Antibody Fv variants against a PilZ domain-containing protein

The target was a PilZ domain-containing protein from Betaproteobacteria: MVNYNKDIPAKMMALQLKDPTLLYNCYMPFLEHGGLFVPTEDVFSLGEDILLAVEIADYPKRFLPTKVVWINPARTSAHRPKGVGLAFSEHESCLQAKTLIEGELGPKLRSDRVTFTL

The starting Fv, numbered sequentially along each chain, was: VH: QVQLQQSGPRLVRPSQTLSLTCAISGDLSEDDVYIWSWIRQSPSRGLEWLGRTYFEDYPQNDYAVSVKSRITVNPDTSRNQFTLQLNSVTPEDTALYYCARIHWSKSESGNLVFDYWGQGTLVTVSS VL: QSALTQPASVSGSPGQSITISCTGTSSDVGRYRNVNWYQQHPDKAPKVLLYEVSKRASGVSSRFSGSKSGNTASLTISGLQAEDQADYHCSSVRENFLIVFGGGTKLTVL

Predicted complex (target, then binder):
């Protein structure tokens, strides 16, 4: 589309990932810089910019500039809630968050168990 | 209710560091998102956003491109305050300095609105 | 990196309508719906009037309205009143959620 991201909101969202199972289900390792799925009933469009306030395990809260790259518009199963997939940017906070998440997941990064996105 | 109380010197000499403190008081919810900024105002440039802190022990800040090389915003969670440091000041840094807050309740989509402001501190940069 | 452009001053008589413009670029006002307007009376901090271009903050009169076309946002005040005499500031968002303000507009009510 030629008119990408025009007149879009820049919004804030929060996600608490203290629970290791939730962290695993939300993490999107297949994106270039990583990403997180956020379960939500809110309506979004592809390309919206989201400042994501995230708590990963017991680390201090972090604020990530992200972009909506995937939308699940309706719950399809217990493992497929409604929500949005947020791609991490090249911003330093996103690079650090990716490192923290992957460190917490460890061997689970190679797991083929279903997630909220795959 | 929330109050932002500013303190710091009103006169700074050229080439020195401008330092201001913003003390936060009032009820803050751990479930909500708060973003704390410094903004300055001058007749020639109007309001100018300088930078922000997310008030976490982990240092994560964003700064306006125009001042990024000279600015530091330091959170002090133990004293419930945050500071502005602006290095190598010139007379062009003379302005009324405000601290301000963005607040977002997790029950709603967030917006980027400054809802509380400090009282302002007029800082003059002069010999 | 330049500020958003606002007229330095605008004037009107009680009962009239006035419009204050806020012009940015395709990377801020033209890209994001996050355009806010703040009212500032003398010796006071700014107070939000409008957010997301046209949404009124709590307690703000319907005499205040906003719109956007291309890279320019507009604040319109209808039924101008003496207490509307103040400075008006617009703001927008840039990449990585950086904030940018306009230069400000002094409104005089004659």

Nothing was assayed; all structures and effects on binding were computed predictions.

The first mutant combined heavy p.Gly110Val with light p.Arg33Tyr and p.Asn96Glu, and the predicted consequence for binding was a loss. Heavy Gly110 and light Arg33 had made backbone hydrogen bonds with target Met12 and Ile8, respectively. The mutant could not be placed reliably on the target, so the cause remained unclear.

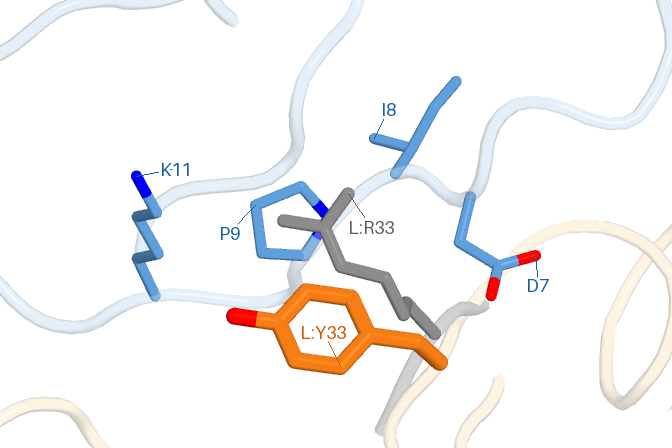
Light p.Arg33Tyr near target Ile8 and Pro9, with the old side chain gray, the new one orange and target residues blue. The close-ups each come from a single predicted structure, whose polar contacts are dashed; the text counts only contacts that most of the models share.

Grafting light p.Arg33Lys alone onto the starting design left its predicted grip about the same. Lysine kept the positive charge, the backbone bond to target Ile8 and the contact with Pro9, and also reached Asp7, although heavy Ile102 and Gly110 lost their contacts with target Met12.

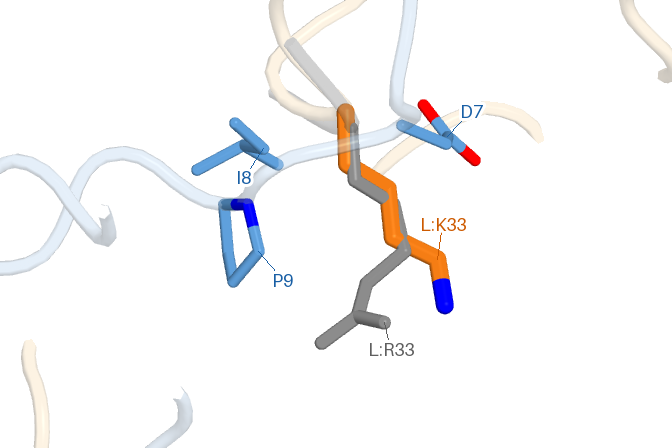
Light p.Arg33Lys beside target Asp7, Ile8 and Pro9.

Heavy p.Leu112Phe and light p.Asn96Tyr were evaluated together, and the prediction was favorable, making this the running best. Light Asn96 had only grazed target Pro65 and His91, whereas tyrosine lay against both and against Ser89. Heavy Phe112 gave up leucine's contact with target Met12. The tyrosine ring plausibly filled spare room, but neither mutation was tested alone.

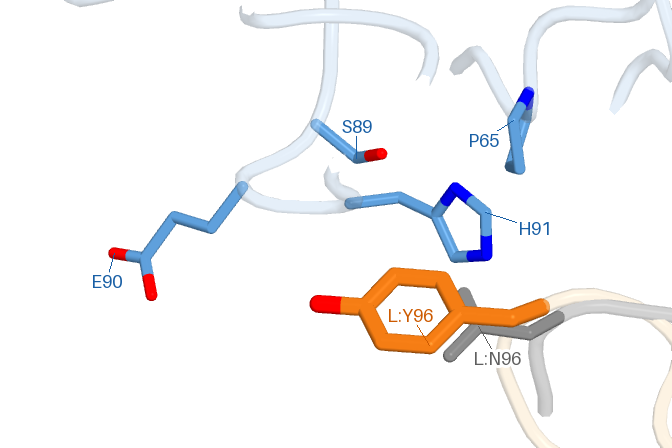
Light p.Asn96Tyr with target Pro65, Ser89 and His91.

For heavy p.Tyr58Pro, the modelled consequence was a large gain, and the mutation was carried forward. In CDR-H2, tyrosine had rested on target Pro60 and Arg62. Proline kept the Pro60 contact and formed a hydrogen bond from its backbone to Arg62. Its ring restricts backbone rotation and may have held the loop in a suitable shape.

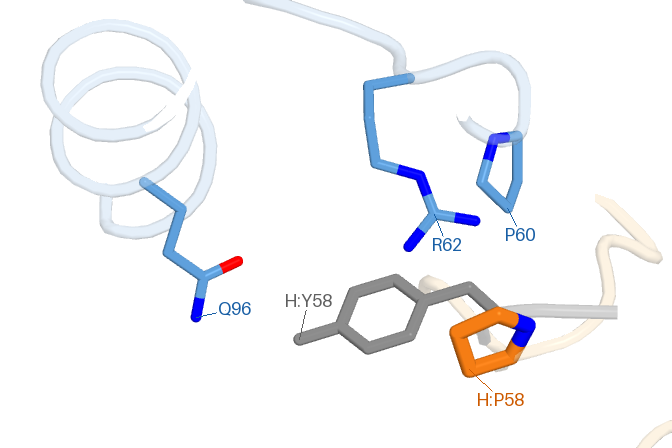
Heavy p.Tyr58Pro with target Pro60, Arg62 and Gln96.

Adding light p.Tyr96His to the running best loosened its predicted grip. Both rings touched target Pro65 and His91, so the contacts did not explain the loss. The smaller, more polar histidine perhaps covered that patch less well.

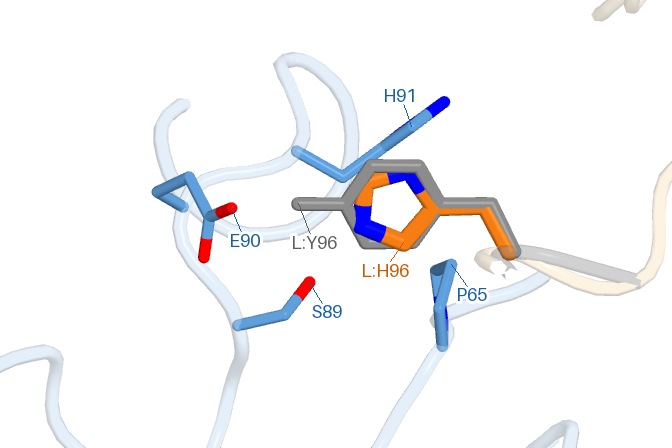
Light p.Tyr96His near target Pro65 and His91.

Heavy p.Ser109Tyr with light p.Arg31Tyr was predicted to be neutral. Heavy Tyr109 exchanged serine's glancing contact with target Lys11 for packing against Asp42 and Phe44 and a hydrogen bond to Asp42. Light Tyr31 forfeited arginine's salt bridge to target Asp49 but removed a positive charge near Lys67. These effects may have cancelled.

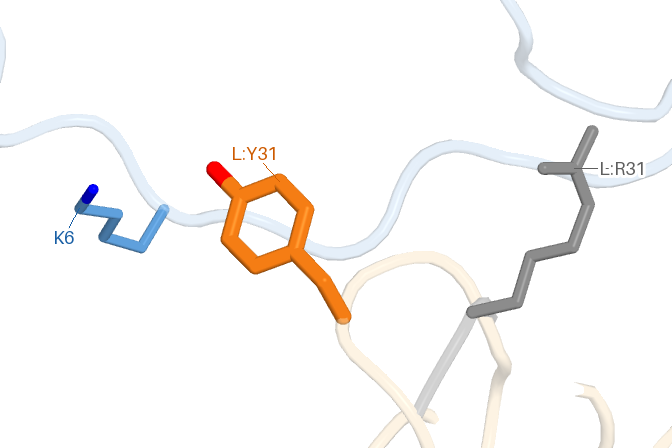
Light p.Arg31Tyr near target Lys6, with the old binder laid onto the new pose.

Heavy p.Pro58Tyr and p.Trp104Leu with light p.Arg33Lys brought a large predicted loss. Heavy Tyr58 lacked the backbone bond to target Arg62, and light Lys33 lacked the one to target Ile8. Heavy Leu104 touched only target Met12, where tryptophan had also reached Lys11 and Leu51. Given the earlier single mutation, removing the proline was the likeliest cause.

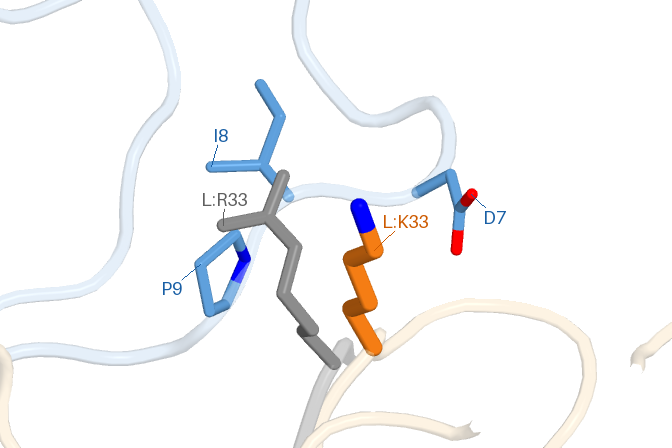
Light p.Arg33Lys with target Asp7, Ile8 and Pro9.

Introducing heavy p.Pro59Gln, p.Gln60Trp and p.Trp104Leu greatly weakened the modelled grip. Heavy Gln60 had lain against target Phe63 and hydrogen-bonded to its backbone; tryptophan instead met target Arg62, Ser93 and Gln96. Heavy Gln59 found no lasting partner, Leu104 again covered less, and Pro58 lost its contacts, suggesting that CDR-H2 had been disturbed.

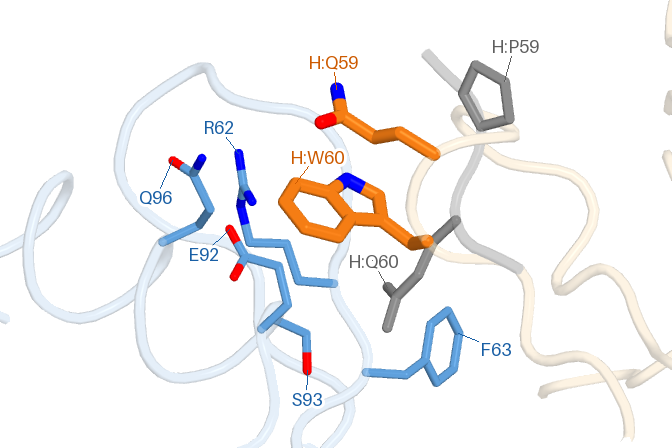
Heavy p.Gln60Trp and p.Pro59Gln near target Arg62, Phe63, Ser93 and Gln96.

Heavy p.Glu56Trp was evaluated with light p.Arg33Phe and p.Phe97Ile, and the prediction was strongly unfavorable. Light Phe97 had spanned target Ala10, Asp49, Ile50, Leu51 and Pro65, a largely hydrophobic patch that isoleucine might fill poorly. No dependable structure emerged, however, and the effects could not be separated.

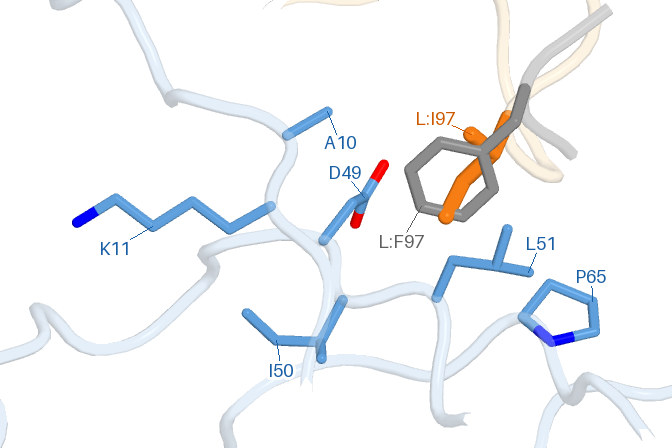
Light p.Phe97Ile among target Ala10, Asp49, Ile50, Leu51 and Pro65.

Heavy p.Trp104Tyr made essentially no difference to predicted binding. Tyrosine lost tryptophan's contacts with target Lys11 and Leu51 but stayed against Met12 and hydrogen-bonded to its backbone, apparently an even trade.

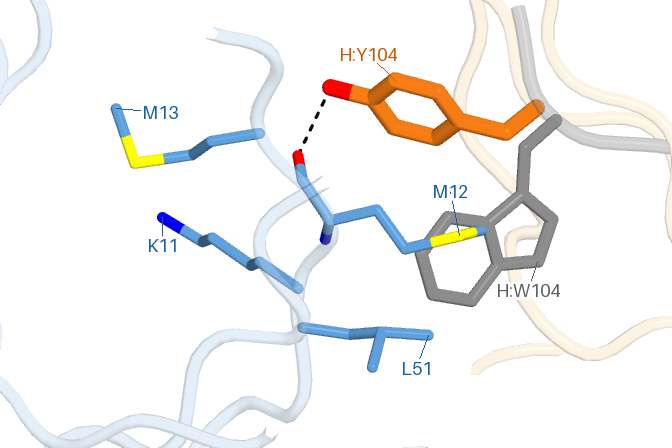
Heavy p.Trp104Tyr with target Lys11, Met12 and Leu51.

Grafting heavy p.Glu56Trp alone onto the running best sharply loosened its predicted grip. Glutamate had lain against target Lys61, and tryptophan touched both Lys61 and Phe63, so the added contact did not help. Losing a negative charge beside the lysine, or crowding the loop, could have been responsible.

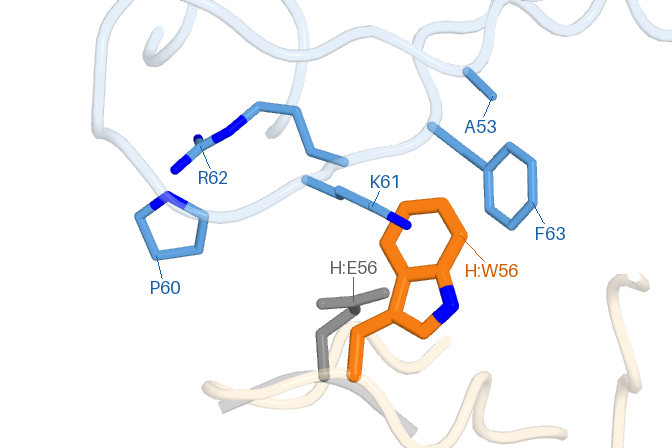
Heavy p.Glu56Trp beside target Lys61 and Phe63.

For heavy p.Trp104Leu and p.Lys106Met with light p.Asn34Tyr, the computed call was neutral. Heavy Leu104 retained only target Met12, while heavy Met106 reached target Met12 and Ala14, perhaps compensating. Light Tyr34 met target Lys11 in place of Ala10. The Fv shifted, and light Lys68 lost its salt bridge to target Asp7.

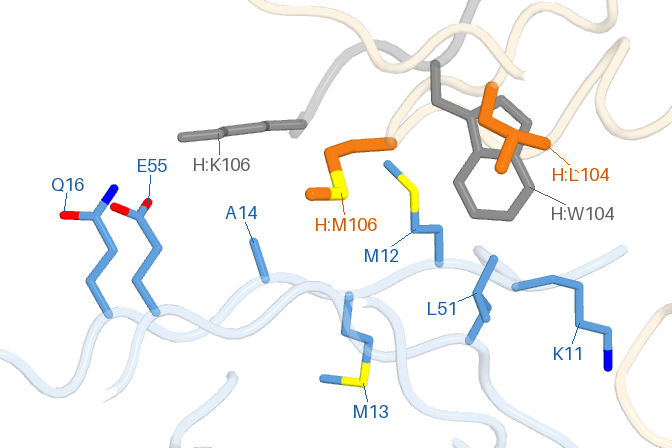
Heavy p.Trp104Leu and p.Lys106Met near target Lys11, Met12, Ala14 and Leu51.

Heavy p.Glu108Lys and p.Ser109Trp with light p.Arg31Tyr produced no clear change in modelled complex formation. Heavy position 108 stayed unengaged, while Trp109 settled against target Asp7, Ile8 and Pro9. Light positions 31 and 32 lost their hold on target Asp49, but light Arg33 took over the salt bridge, which may have limited the cost.

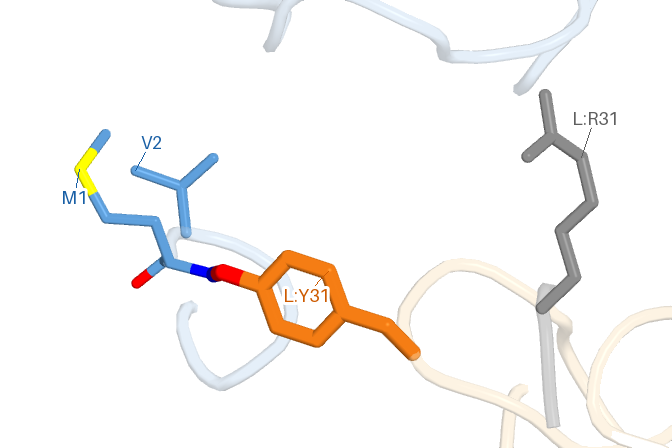
Light p.Arg31Tyr near target Met1 and Val2, with the old binder laid onto the new pose.

Adding heavy p.Gln60Glu and light p.Arg33Lys made the predicted grip far weaker. Heavy Glu60 formed a salt bridge with target Arg62 but left Phe63, and heavy Pro58 lost its bond to target Arg62. Light Lys33 leaned on target Asp7 instead of Pro9. Since that lysine alone had been neutral in the starting design, the glutamate was the stronger suspect; unlike glutamine, it cannot donate a side-chain hydrogen bond when charged.

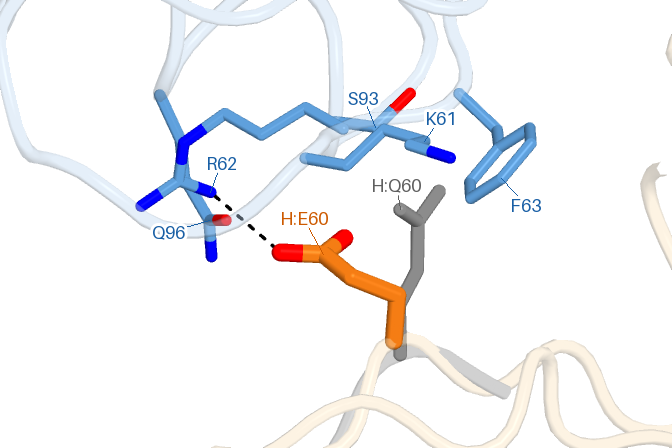
Heavy p.Gln60Glu beside target Arg62 and Phe63.

Heavy p.Tyr54Met was assessed with light p.Arg33Glu and p.Asn34Tyr, and the prediction was unfavorable. Heavy Met54 still touched target Phe63, and light Tyr34 still bonded to target Ala10. Light Glu33 lost the backbone bond to target Ile8, and the salt bridge from light Lys68 to target Asp7 disappeared. An acid near that aspartate may have been unwelcome, though this was not isolated.

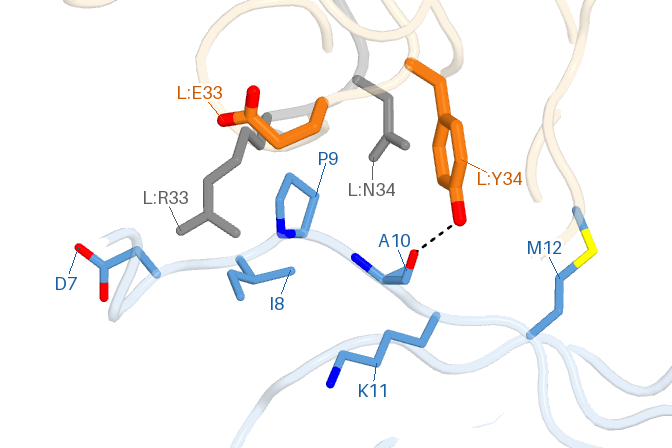
Light p.Asn34Tyr and p.Arg33Glu along target Asp7 to Met12.

Light p.Gly30Lys with p.Asn34Pro had little predicted consequence for binding. Light Lys30 lost glycine's faint contact with target Lys6, and light Pro34 gave up the hydrogen bond to target Ala10. The polar links from light Arg31 and Tyr32 to target Asp49 also vanished. The contacts did not explain this tolerance, although heavy Ile35 newly reached target Met12.

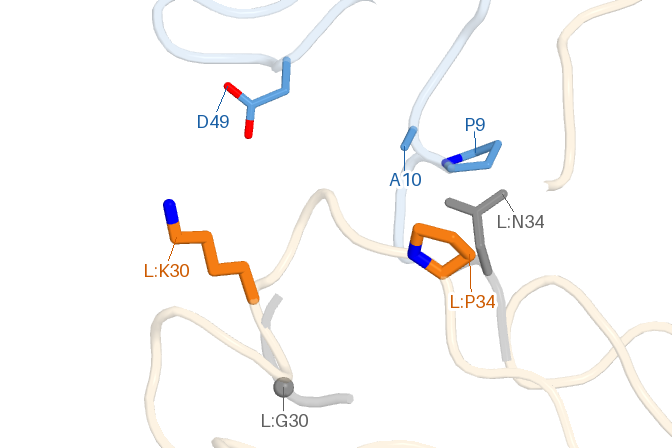
Light p.Asn34Pro and p.Gly30Lys with target Pro9, Ala10 and Asp49.

Grafting heavy p.Val33Ile, p.Lys106Glu and p.Ser109Asn onto the running best improved its predicted grip, and all three were kept. Heavy Ile33 stayed on target Phe63 but left Met12, which heavy Ile35 picked up, and heavy position 106 remained unengaged. Where serine had only brushed target Lys11, heavy Asn109 lay against it, and both heavy Asn109 and Trp104 hydrogen-bonded to the backbone of target Met12. Those bonds offered a plausible explanation, but the gain belonged to the set.

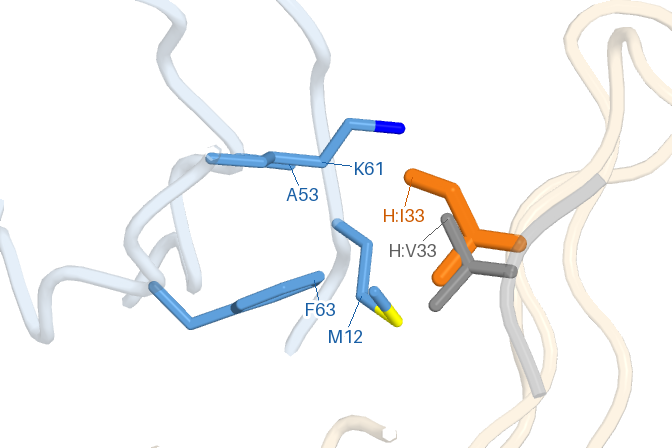
Heavy p.Val33Ile near target Met12 and Phe63.

This mutant was the best overall and was predicted to bind far better than the start. It carried heavy p.Val33Ile, p.Tyr58Pro, p.Lys106Glu, p.Ser109Asn and p.Leu112Phe with light p.Asn96Tyr: VH: QVQLQQSGPRLVRPSQTLSLTCAISGDLSEDDIYIWSWIRQSPSRGLEWLGRTYFEDPPQNDYAVSVKSRITVNPDTSRNQFTLQLNSVTPEDTALYYCARIHWSESENGNFVFDYWGQGTLVTVSS VL: QSALTQPASVSGSPGQSITISCTGTSSDVGRYRNVNWYQQHPDKAPKVLLYEVSKRASGVSSRFSGSKSGNTASLTISGLQAEDQADYHCSSVREYFLIVFGGGTKLTVL

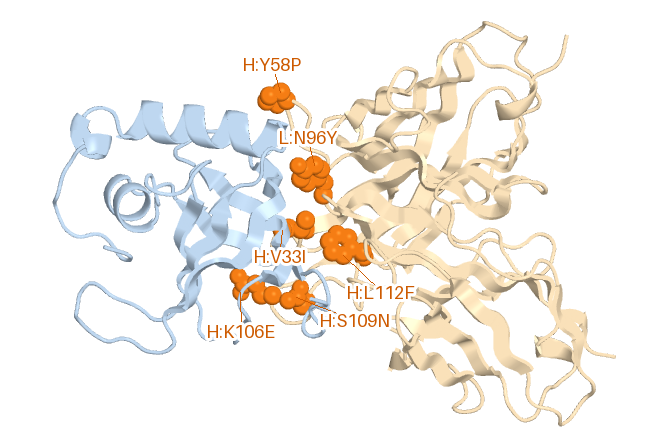
The final complex, with the target pale blue, the binder pale orange and side chains that differ from the start as orange spheres.

The predictions most clearly favored a CDR-H2 fitted to target Pro60 through Phe63, with a rigid proline at heavy 58, a glutamine amide at heavy 60 and glutamate rather than a bulky aromatic at heavy 56. In the light chain they favored tyrosine at 96 against target Pro65 and His91, beside the broad hydrophobic contact of light Phe97. The best design also surrounded target Met12 with the nonpolar side chains of heavy Ile35, Trp104 and Phe112 and bonded to its backbone through heavy Trp104 and Asn109; tyrosine had served about equally at heavy 104.

The predictions argued against tryptophan at heavy 56 and histidine at light 96. Less certainly, because the evidence came from combined mutations, they argued against replacing heavy Gln60 or light Phe97, or putting an acidic or aromatic residue at light 33. Several CDR-L1 contacts could be traded at little predicted cost, whereas every mutant seen to lose the backbone bond from heavy 58 to target Arg62 fared far worse.